The site on this bacterial DUF433 domain-containing protein posed a problem of mixed chemistry. Acidic and basic side chains lay among aromatic and aliphatic ones, so a binder had to cover nonpolar surface while finding partners for the charges around it. An 87-residue minibinder was varied against it, each mutant built on the best design so far. All structures and changes in binding were computed, and none was confirmed by measurement.

Target sequence: MKEKKFVQEVTLDDELKYEITKTQREGKITCGEATQIAYDLKKPMLKVGQTLDVLGVKIIECQLGLFGYKPQKKIVSPHVDVTPELKKVIEEKATDGELTCIEAWHIADRFSVPKVKVSSVCEALGIKIKSCQLGAF

Starting binder: QLLRRSEYGSFTRAELDELLRENPARLAKIDADLRSIGRSADSITGDQRRMLLRDYPFDFLIKNPDAEFADRESFKAAFKAYLARLQ

Backbone model:
Amino acid sequence: MKEKKFVQEVTLDDELKYEITKTQREGKITCGEATQIAYDLKKPMLKVGQTLDVLGVKIIECQLGLFGYKPQKKIVSPHVDVTPELKKVIEEKATDGELTCIEAWHIADRFSVPKVKVSSVCEALGIKIKSCQLGAF
Amino acid sequence: QLLRRSEYGSFTRAELDELLRENPARLAKIDADLRSIGRSADSITGDQRRMLLRDYPFDFLIKNPDAEFADRESFKAAFKAYLARLQ
């Protein structure tokens, strides 16, 4: 039991552990850096997040602006211009007042706006962003 | 290719400040974007500018998966050219 779990964790995470250790600075890694590791190694985003947790590396600078910024505050503001088109798409993709992190990223790309603009519009609409791709929320 | 991806796109504070200085049109776009989320030009901080700029290299690398660079300096040169084209 314990040996199987230990072997699986070590075997599955060796590439991730190496890249995360090489990339982190003072026990911190940005969301963007972690995302690039997942992409380059072709590993699931959640596996990267799990490995970060095991290594005690904190995720900072959430690309949606929801956490990990100095001085200890979000950069999300409900005082954002909400265009009818962006509002409509966000409301259509939201389920029970919730939008996933990956859906928010796709909307930002579709409208060619910063990811943090999508999260700010969600704040203005009372829509909660959930399911961090790295598992931080 | 070597797995130096996040090292290529992971810029220090000083490097991000240099990139902003060298790309005034990109700085103007970043400031416009920050204003669009309810911030005035007088309240915009260097950290906020760097936050938005810091996503660009990872987006570039994700959108160009076959791109190869000999070192960080060659990546930085290619990335500066990419920023100029976005103007």

Residues below belong to the binder unless marked as the target's.

## Mutant 1

The E7D/S36I/L52I variant was predicted to perform worse than the starting design. It had no reliable docked arrangement, so its new contacts could not be read. All three original residues had only grazed the target, S36 near target V80, D81 and K117, and those faint contacts did not explain the loss.

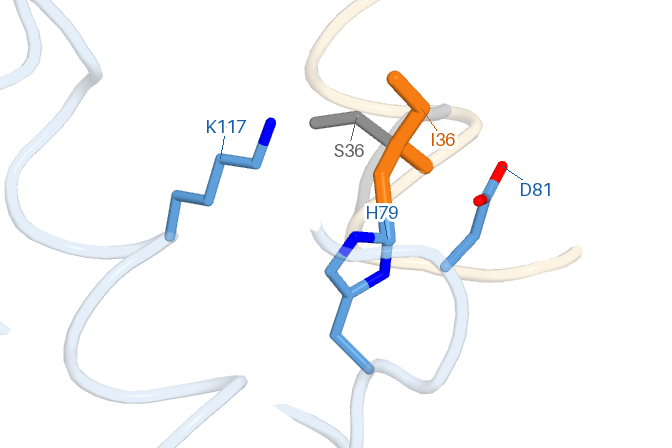
S36I near target H79, D81 and K117, with the old side chain gray, the new one orange and target residues blue. Here and below, any dashes link polar atoms that lie close in one sampled model; the description keeps to bonds found in a majority of the models.

## Mutant 2

For I37M/R39Y, the predicted outcome was a gain of affinity. In the binder's loop, I37 had rested against target V80, V116, K117 and S120. M37 kept the V116 and K117 contacts and formed a backbone hydrogen bond to target S77, while Y39 gave up arginine's hydrogen bond to the target I75 backbone. Elsewhere, K29 gained one to the target S112 backbone. Flexible methionine may have let the loop settle better, although neither replacement was tested alone. Both were carried forward.

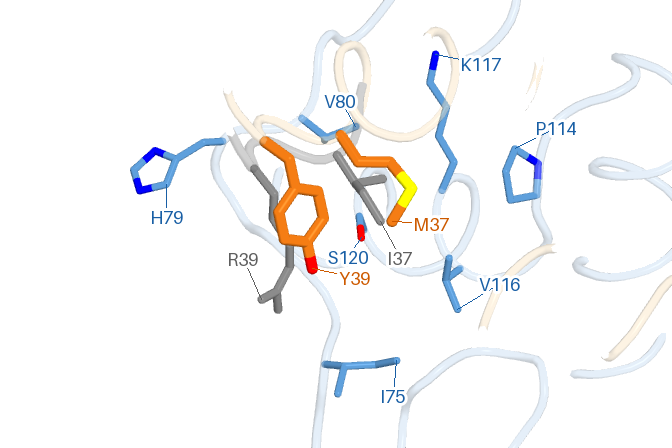
I37M/R39Y with target I75, V80, V116 and K117.

## Mutant 3

With D33F/T45S/I62V, predicted binding deteriorated sharply, and no dependable pose emerged. D33 had lain against target P114 and I62 against target Y39, while T45 had no lasting contact. A bulky ring at 33 or a shorter side chain at 62 could have spoiled the fit.

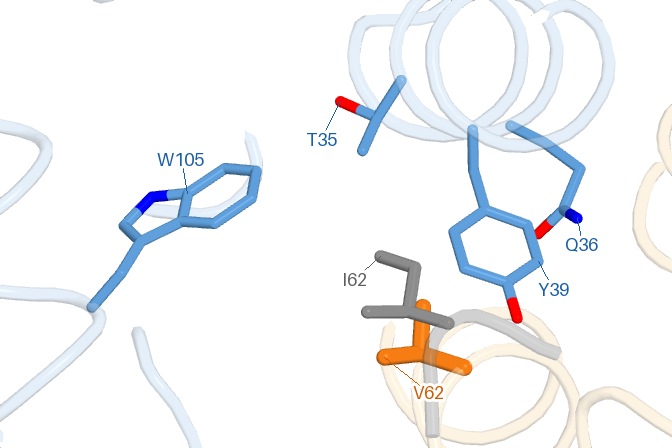
I62V beside target Y39 and W105.

## Mutant 4

Swapped into the best design so far, R4F/M37F/M51F greatly impaired modelled binding and left the pose uncertain. R4 had sat near the like charge of target K22, M37 against target V116 and K117, and M51 against target I75. Rigid rings may not have fitted where methionines could bend.

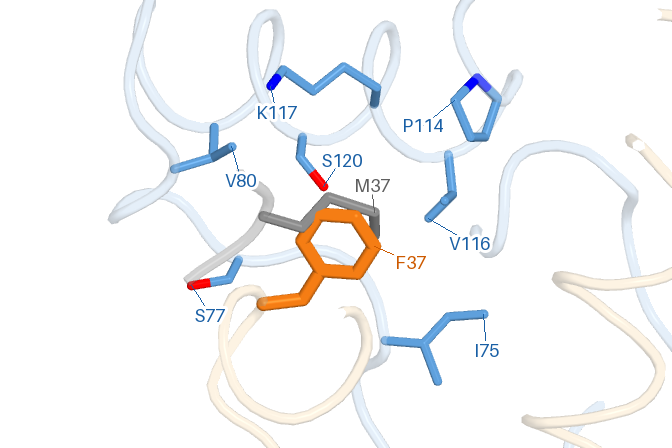
M37F near target V80, V116 and K117.

## Mutant 5

The binder bearing R4E/R5E/D55Q underperformed the best design so far in the prediction, with no convincing placement. R5, on the first strand, had formed a salt bridge with target D40, and glutamate would turn that attraction into repulsion. D55, on the third helix, had touched target Q63, so its replacement may also have mattered.

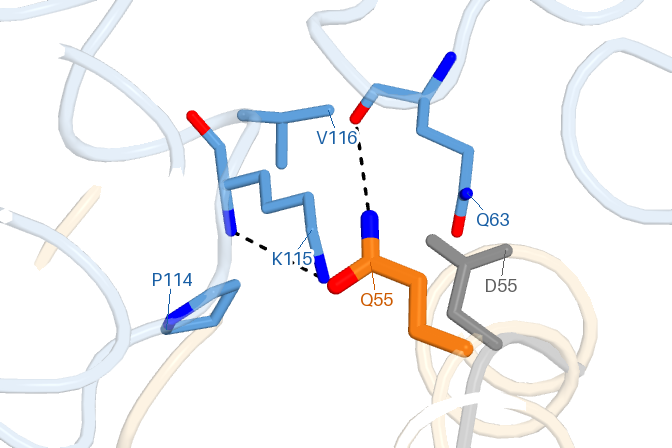
D55Q beside target Q63 and K115.

## Mutant 6

The R4P/R5H variant was predicted to bind less well, and its pose was unresolved. Histidine, shorter and mostly neutral, would be a poor substitute in R5's salt bridge to target D40. Proline removed the positive charge near target K22, but it lacks a backbone NH and may have disturbed the strand.

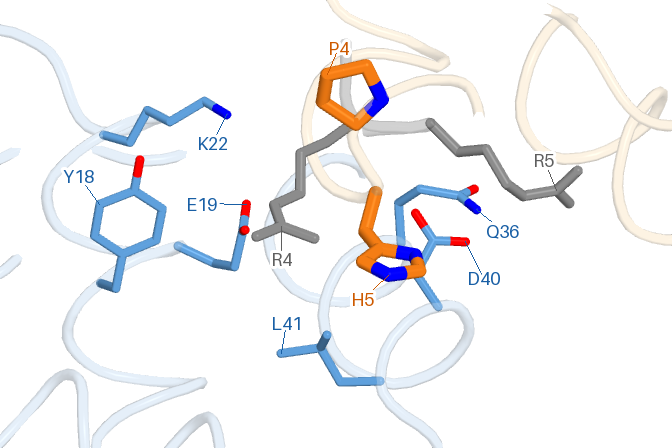
R4P/R5H near target E19, K22 and D40.

## Mutant 7

For R5Q/S36N/R54Q, the computed outcome was a large loss of affinity, with no trustworthy complex. R5 and R54 had paired with target D40 and E61, and neutral glutamines could preserve neither salt bridge. S36 had by now hydrogen-bonded to target K117 and, backbone to backbone, to target D81. Any of the three could have contributed.

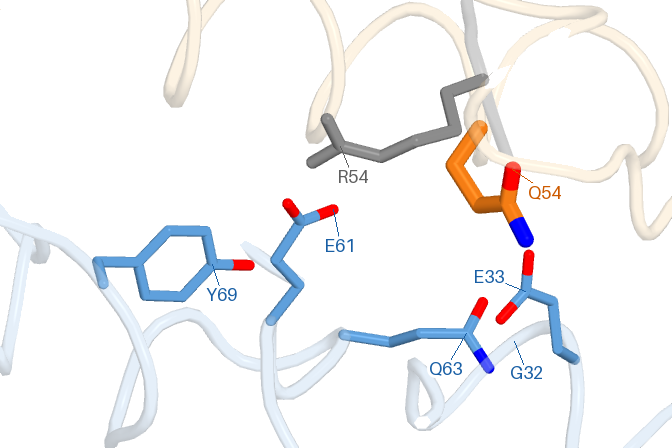
R54Q near target E61, Q63 and Y69.

## Mutant 8

With G38S, predicted binding improved. Glycine had scarcely reached target H79, whereas serine lay against it and hydrogen-bonded to its backbone. As the only replacement, serine earned the credit, probably because a small polar side chain could reach the backbone without crowding the loop. It was kept.

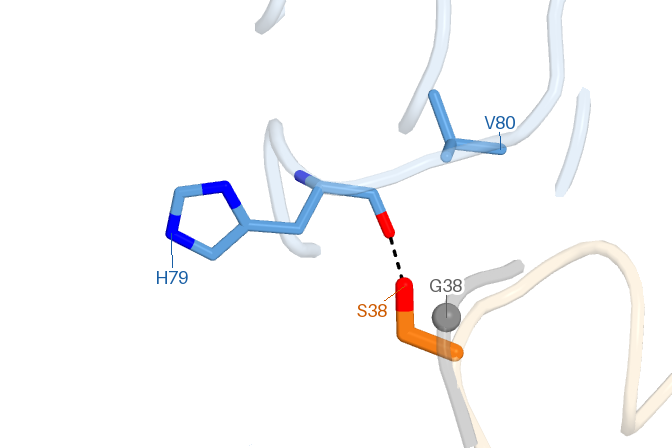
G38S beside target H79 and V80.

## Mutant 9

Introducing R54Q/I62V severely impaired predicted binding and left no clear pose. R54 had made a salt bridge with target E61 and a hydrogen bond to target Y69, while I62 had leaned on target Y39. Each replacement had appeared in an earlier poor mutant, but neither was isolated.

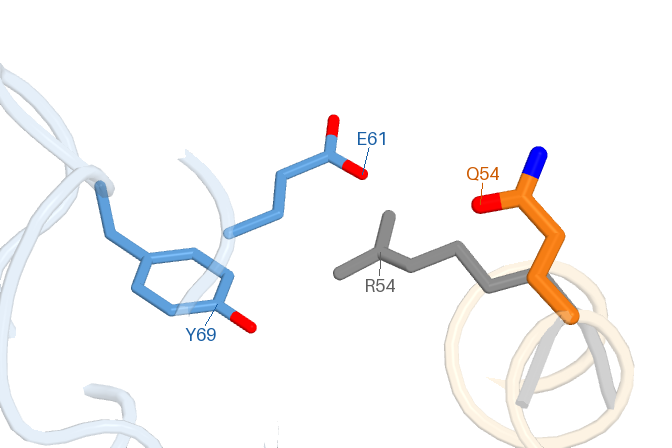
R54Q near target E61 and Y69, with the variant laid onto the earlier design's pose.

## Mutant 10

The binder bearing E7D/S36A/I62A fell far short of the best design so far in the prediction, and could not be placed reliably. Each side chain became shorter. Plausibly, aspartate strained E7's salt bridge to target K22, while the alanines lost S36's hydrogen bond to target K117 and I62's cover over target Y39.

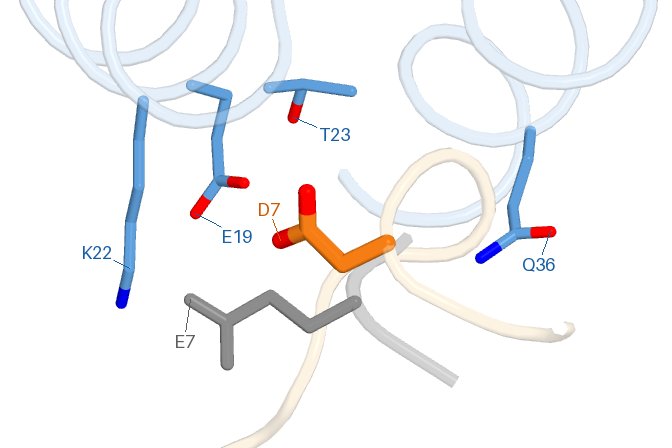
E7D near target E19 and K22, with the variant laid onto the earlier design's pose.

## Mutant 11

The R54S variant was predicted to perform worse against the target. Arginine had reached target E61 and Y69, but serine made no persistent contact, and S6 also lost a backbone hydrogen bond to target D40. In this pose, serine was apparently too short to replace the ion pair.

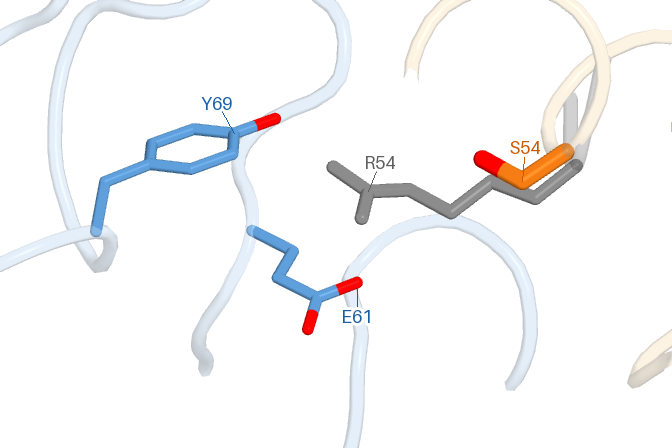
R54S with target E61 and Y69.

## Mutant 12

For S38Y, the predicted outcome was a steep loss of affinity, without a credible pose. Serine had fitted against target H79 and bonded to its backbone. Tyrosine also carries a hydroxyl, but at the far end of a large ring, which probably could not fit the same space.

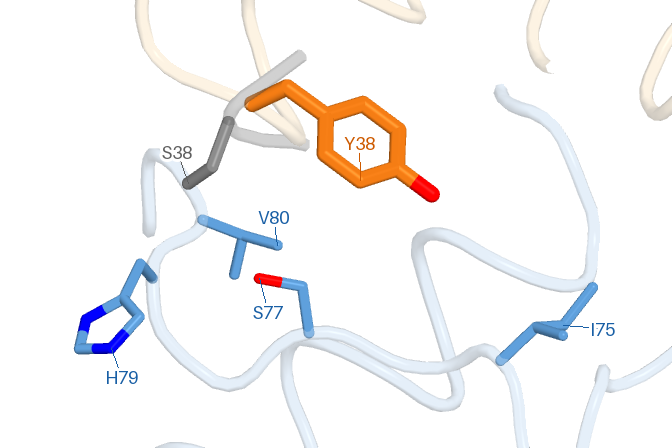
S38Y near target S77, H79 and V80.

## Mutant 13

With R5K/S38A/F58K, computed binding deteriorated greatly, and the docking was indeterminate. Lysine kept R5's charge for target D40 but changed its geometry, and alanine removed S38's hydroxyl beside target H79. F58 had covered target G32, E33 and Q36, so lysine there may have put a charge where nonpolar contact was needed.

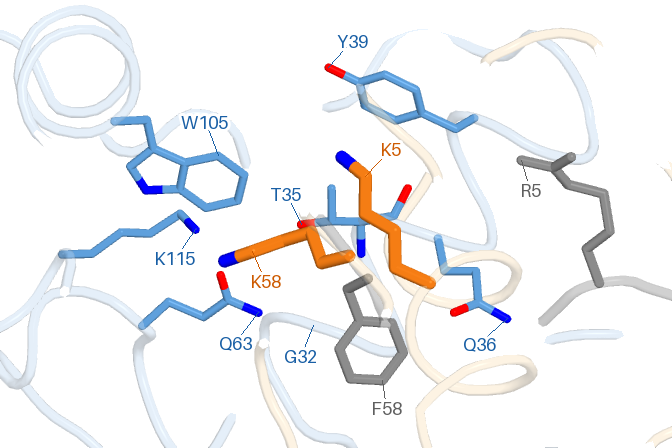
F58K and R5K with target G32, Q36, Y39 and W105, the variant laid onto the earlier design's pose.

## Mutant 14

Swapping in R4N/R5M/M37E weakened predicted binding drastically, and no pose stood out. R4 had by then paired with target E19, and R5 with target D40, so both salt bridges were forfeited. Glutamate at 37 might have attracted target K117, but would have been costly to bury against target V116.

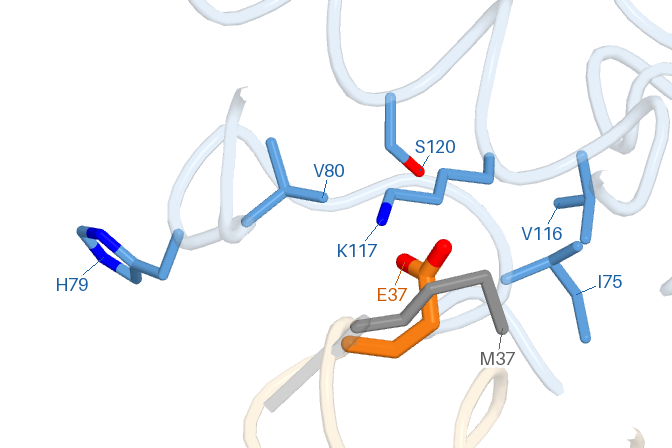
M37E near target V116 and K117, with the variant laid onto the earlier design's pose.

## Mutant 15

The binder bearing E7K/M37T/D59N was predicted to underperform by a wide margin, with no settled pose. E7 and D59 had paired with target K22 and K115, and those acidic charges were respectively reversed and removed. Threonine also offered less nonpolar surface than methionine to target V116.

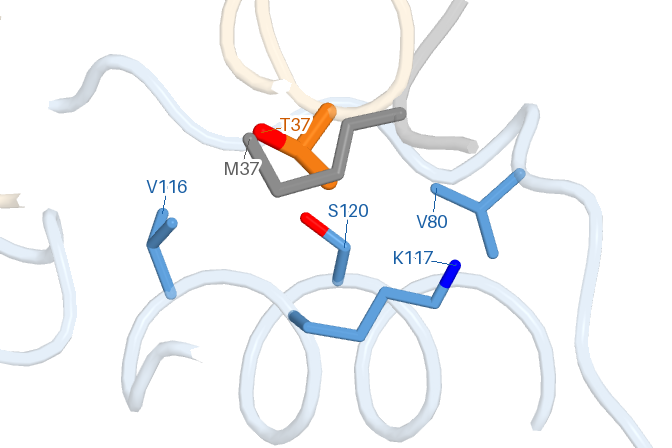
M37T near target V116 and K117.

## Mutant 16

The M51V/R54S/F58L variant was predicted to perform better than the best design so far. The binder shifted on the target. M51 had touched only target I75, whereas V51 also met target Q63, Y69 and V116. S54 exchanged arginine's partners, target E61 and Y69, for a hydrogen bond to target Q63. L58 left phenylalanine's patch at target G32, E33 and Q36 for target T35, Q63 and W105.

Nearby, D47 gained contact with target Y69 and I75, and Q48 bonded to the target I75 backbone. S10 lost its bond to target E33, and S38 its hold on target H79. R54S alone had been unfavorable, so its effect evidently depended on its neighbors: three smaller side chains perhaps let the third helix seat differently. All three were carried forward.

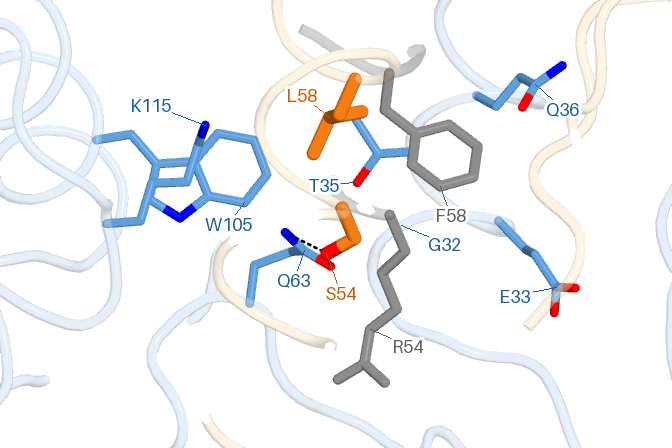
F58L and R54S with target T35, Q36, Q63 and W105.

## Mutant 17

For D55Y, the predicted outcome was a large loss of affinity. Aspartate had hydrogen-bonded to target Q63 and the target K115 backbone, and formed a salt bridge with that lysine. Tyrosine merely brushed both. D59 also lost its bridge to target K115 and approached the like charge of target D109, while I62 left target W105. A new contact between R50 and target E61 did not compensate. A compact acid seemed to anchor this stretch of helix.

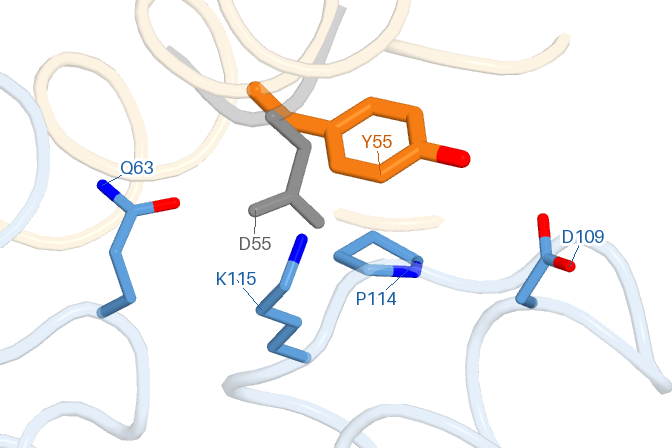
D55Y beside target Q63 and K115.

## Mutant 18

With R4I/S10A/E15D, predicted binding improved. R4 had only skimmed target K22 and D40, and S10 target Q36, while E15 had no stable contact. None of the new residues engaged the target consistently, and V51 lost touch with target Y69 and I75, so the contacts did not explain the gain. All three replacements were retained.

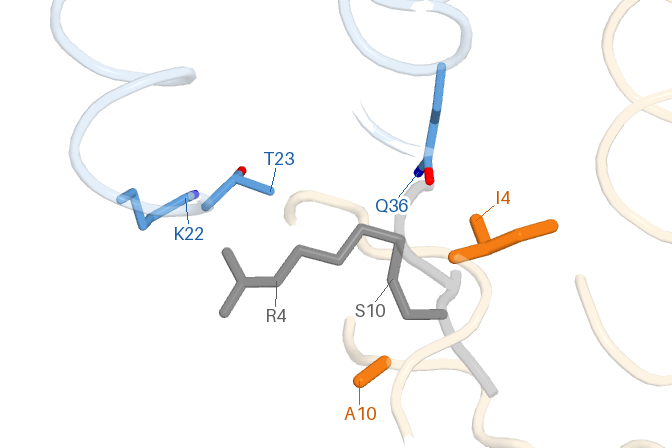
R4I and S10A with target K22, T23 and Q36.

## What the predictions favored

Mutant 18 was the overall best, combining R4I/S10A/E15D/I37M/G38S/R39Y/M51V/R54S/F58L. It had a confidently modelled interface and was predicted to bind far better than the starting design.

Final binder: QLLIRSEYGAFTRADLDELLRENPARLAKIDADLRSMSYSADSITGDQRRVLLSDYPLDFLIKNPDAEFADRESFKAAFKAYLARLQ

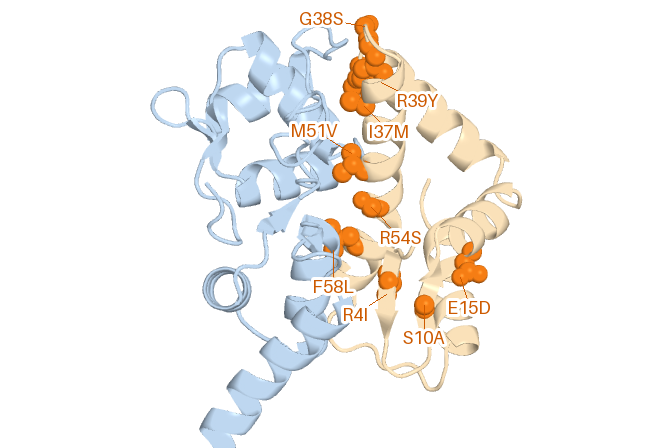
The final complex, with the target pale blue, the binder pale orange and side chains that differ from the start as orange spheres.

The third helix carried most of the interface. There the predictions favored aliphatic side chains: V51 against target V116, L58 against target T35 and W105, and I62 against target Y39 and W105. Small polar S54 and acidic D55 bonded to target Q63. Complementary charges surrounded them, with D55 and D59 facing target K115, R50 facing target E61, K63 facing target D109 and, just beyond the helix, D66 facing target K42.

A second patch suited a serine at 36 for target D81 and K117, a flexible nonpolar residue at 37 for target V116, and a small one at 38, again touching target H79 in the final model.

The clearest things to avoid were bulky rings at 38 and 55, each tested alone. Mutants that shortened I62 or removed salt bridges without gaining other contacts also fared poorly, though mostly in combination. Small side chains at 51 and 54 with leucine at 58 were favored as a set, and were best kept together.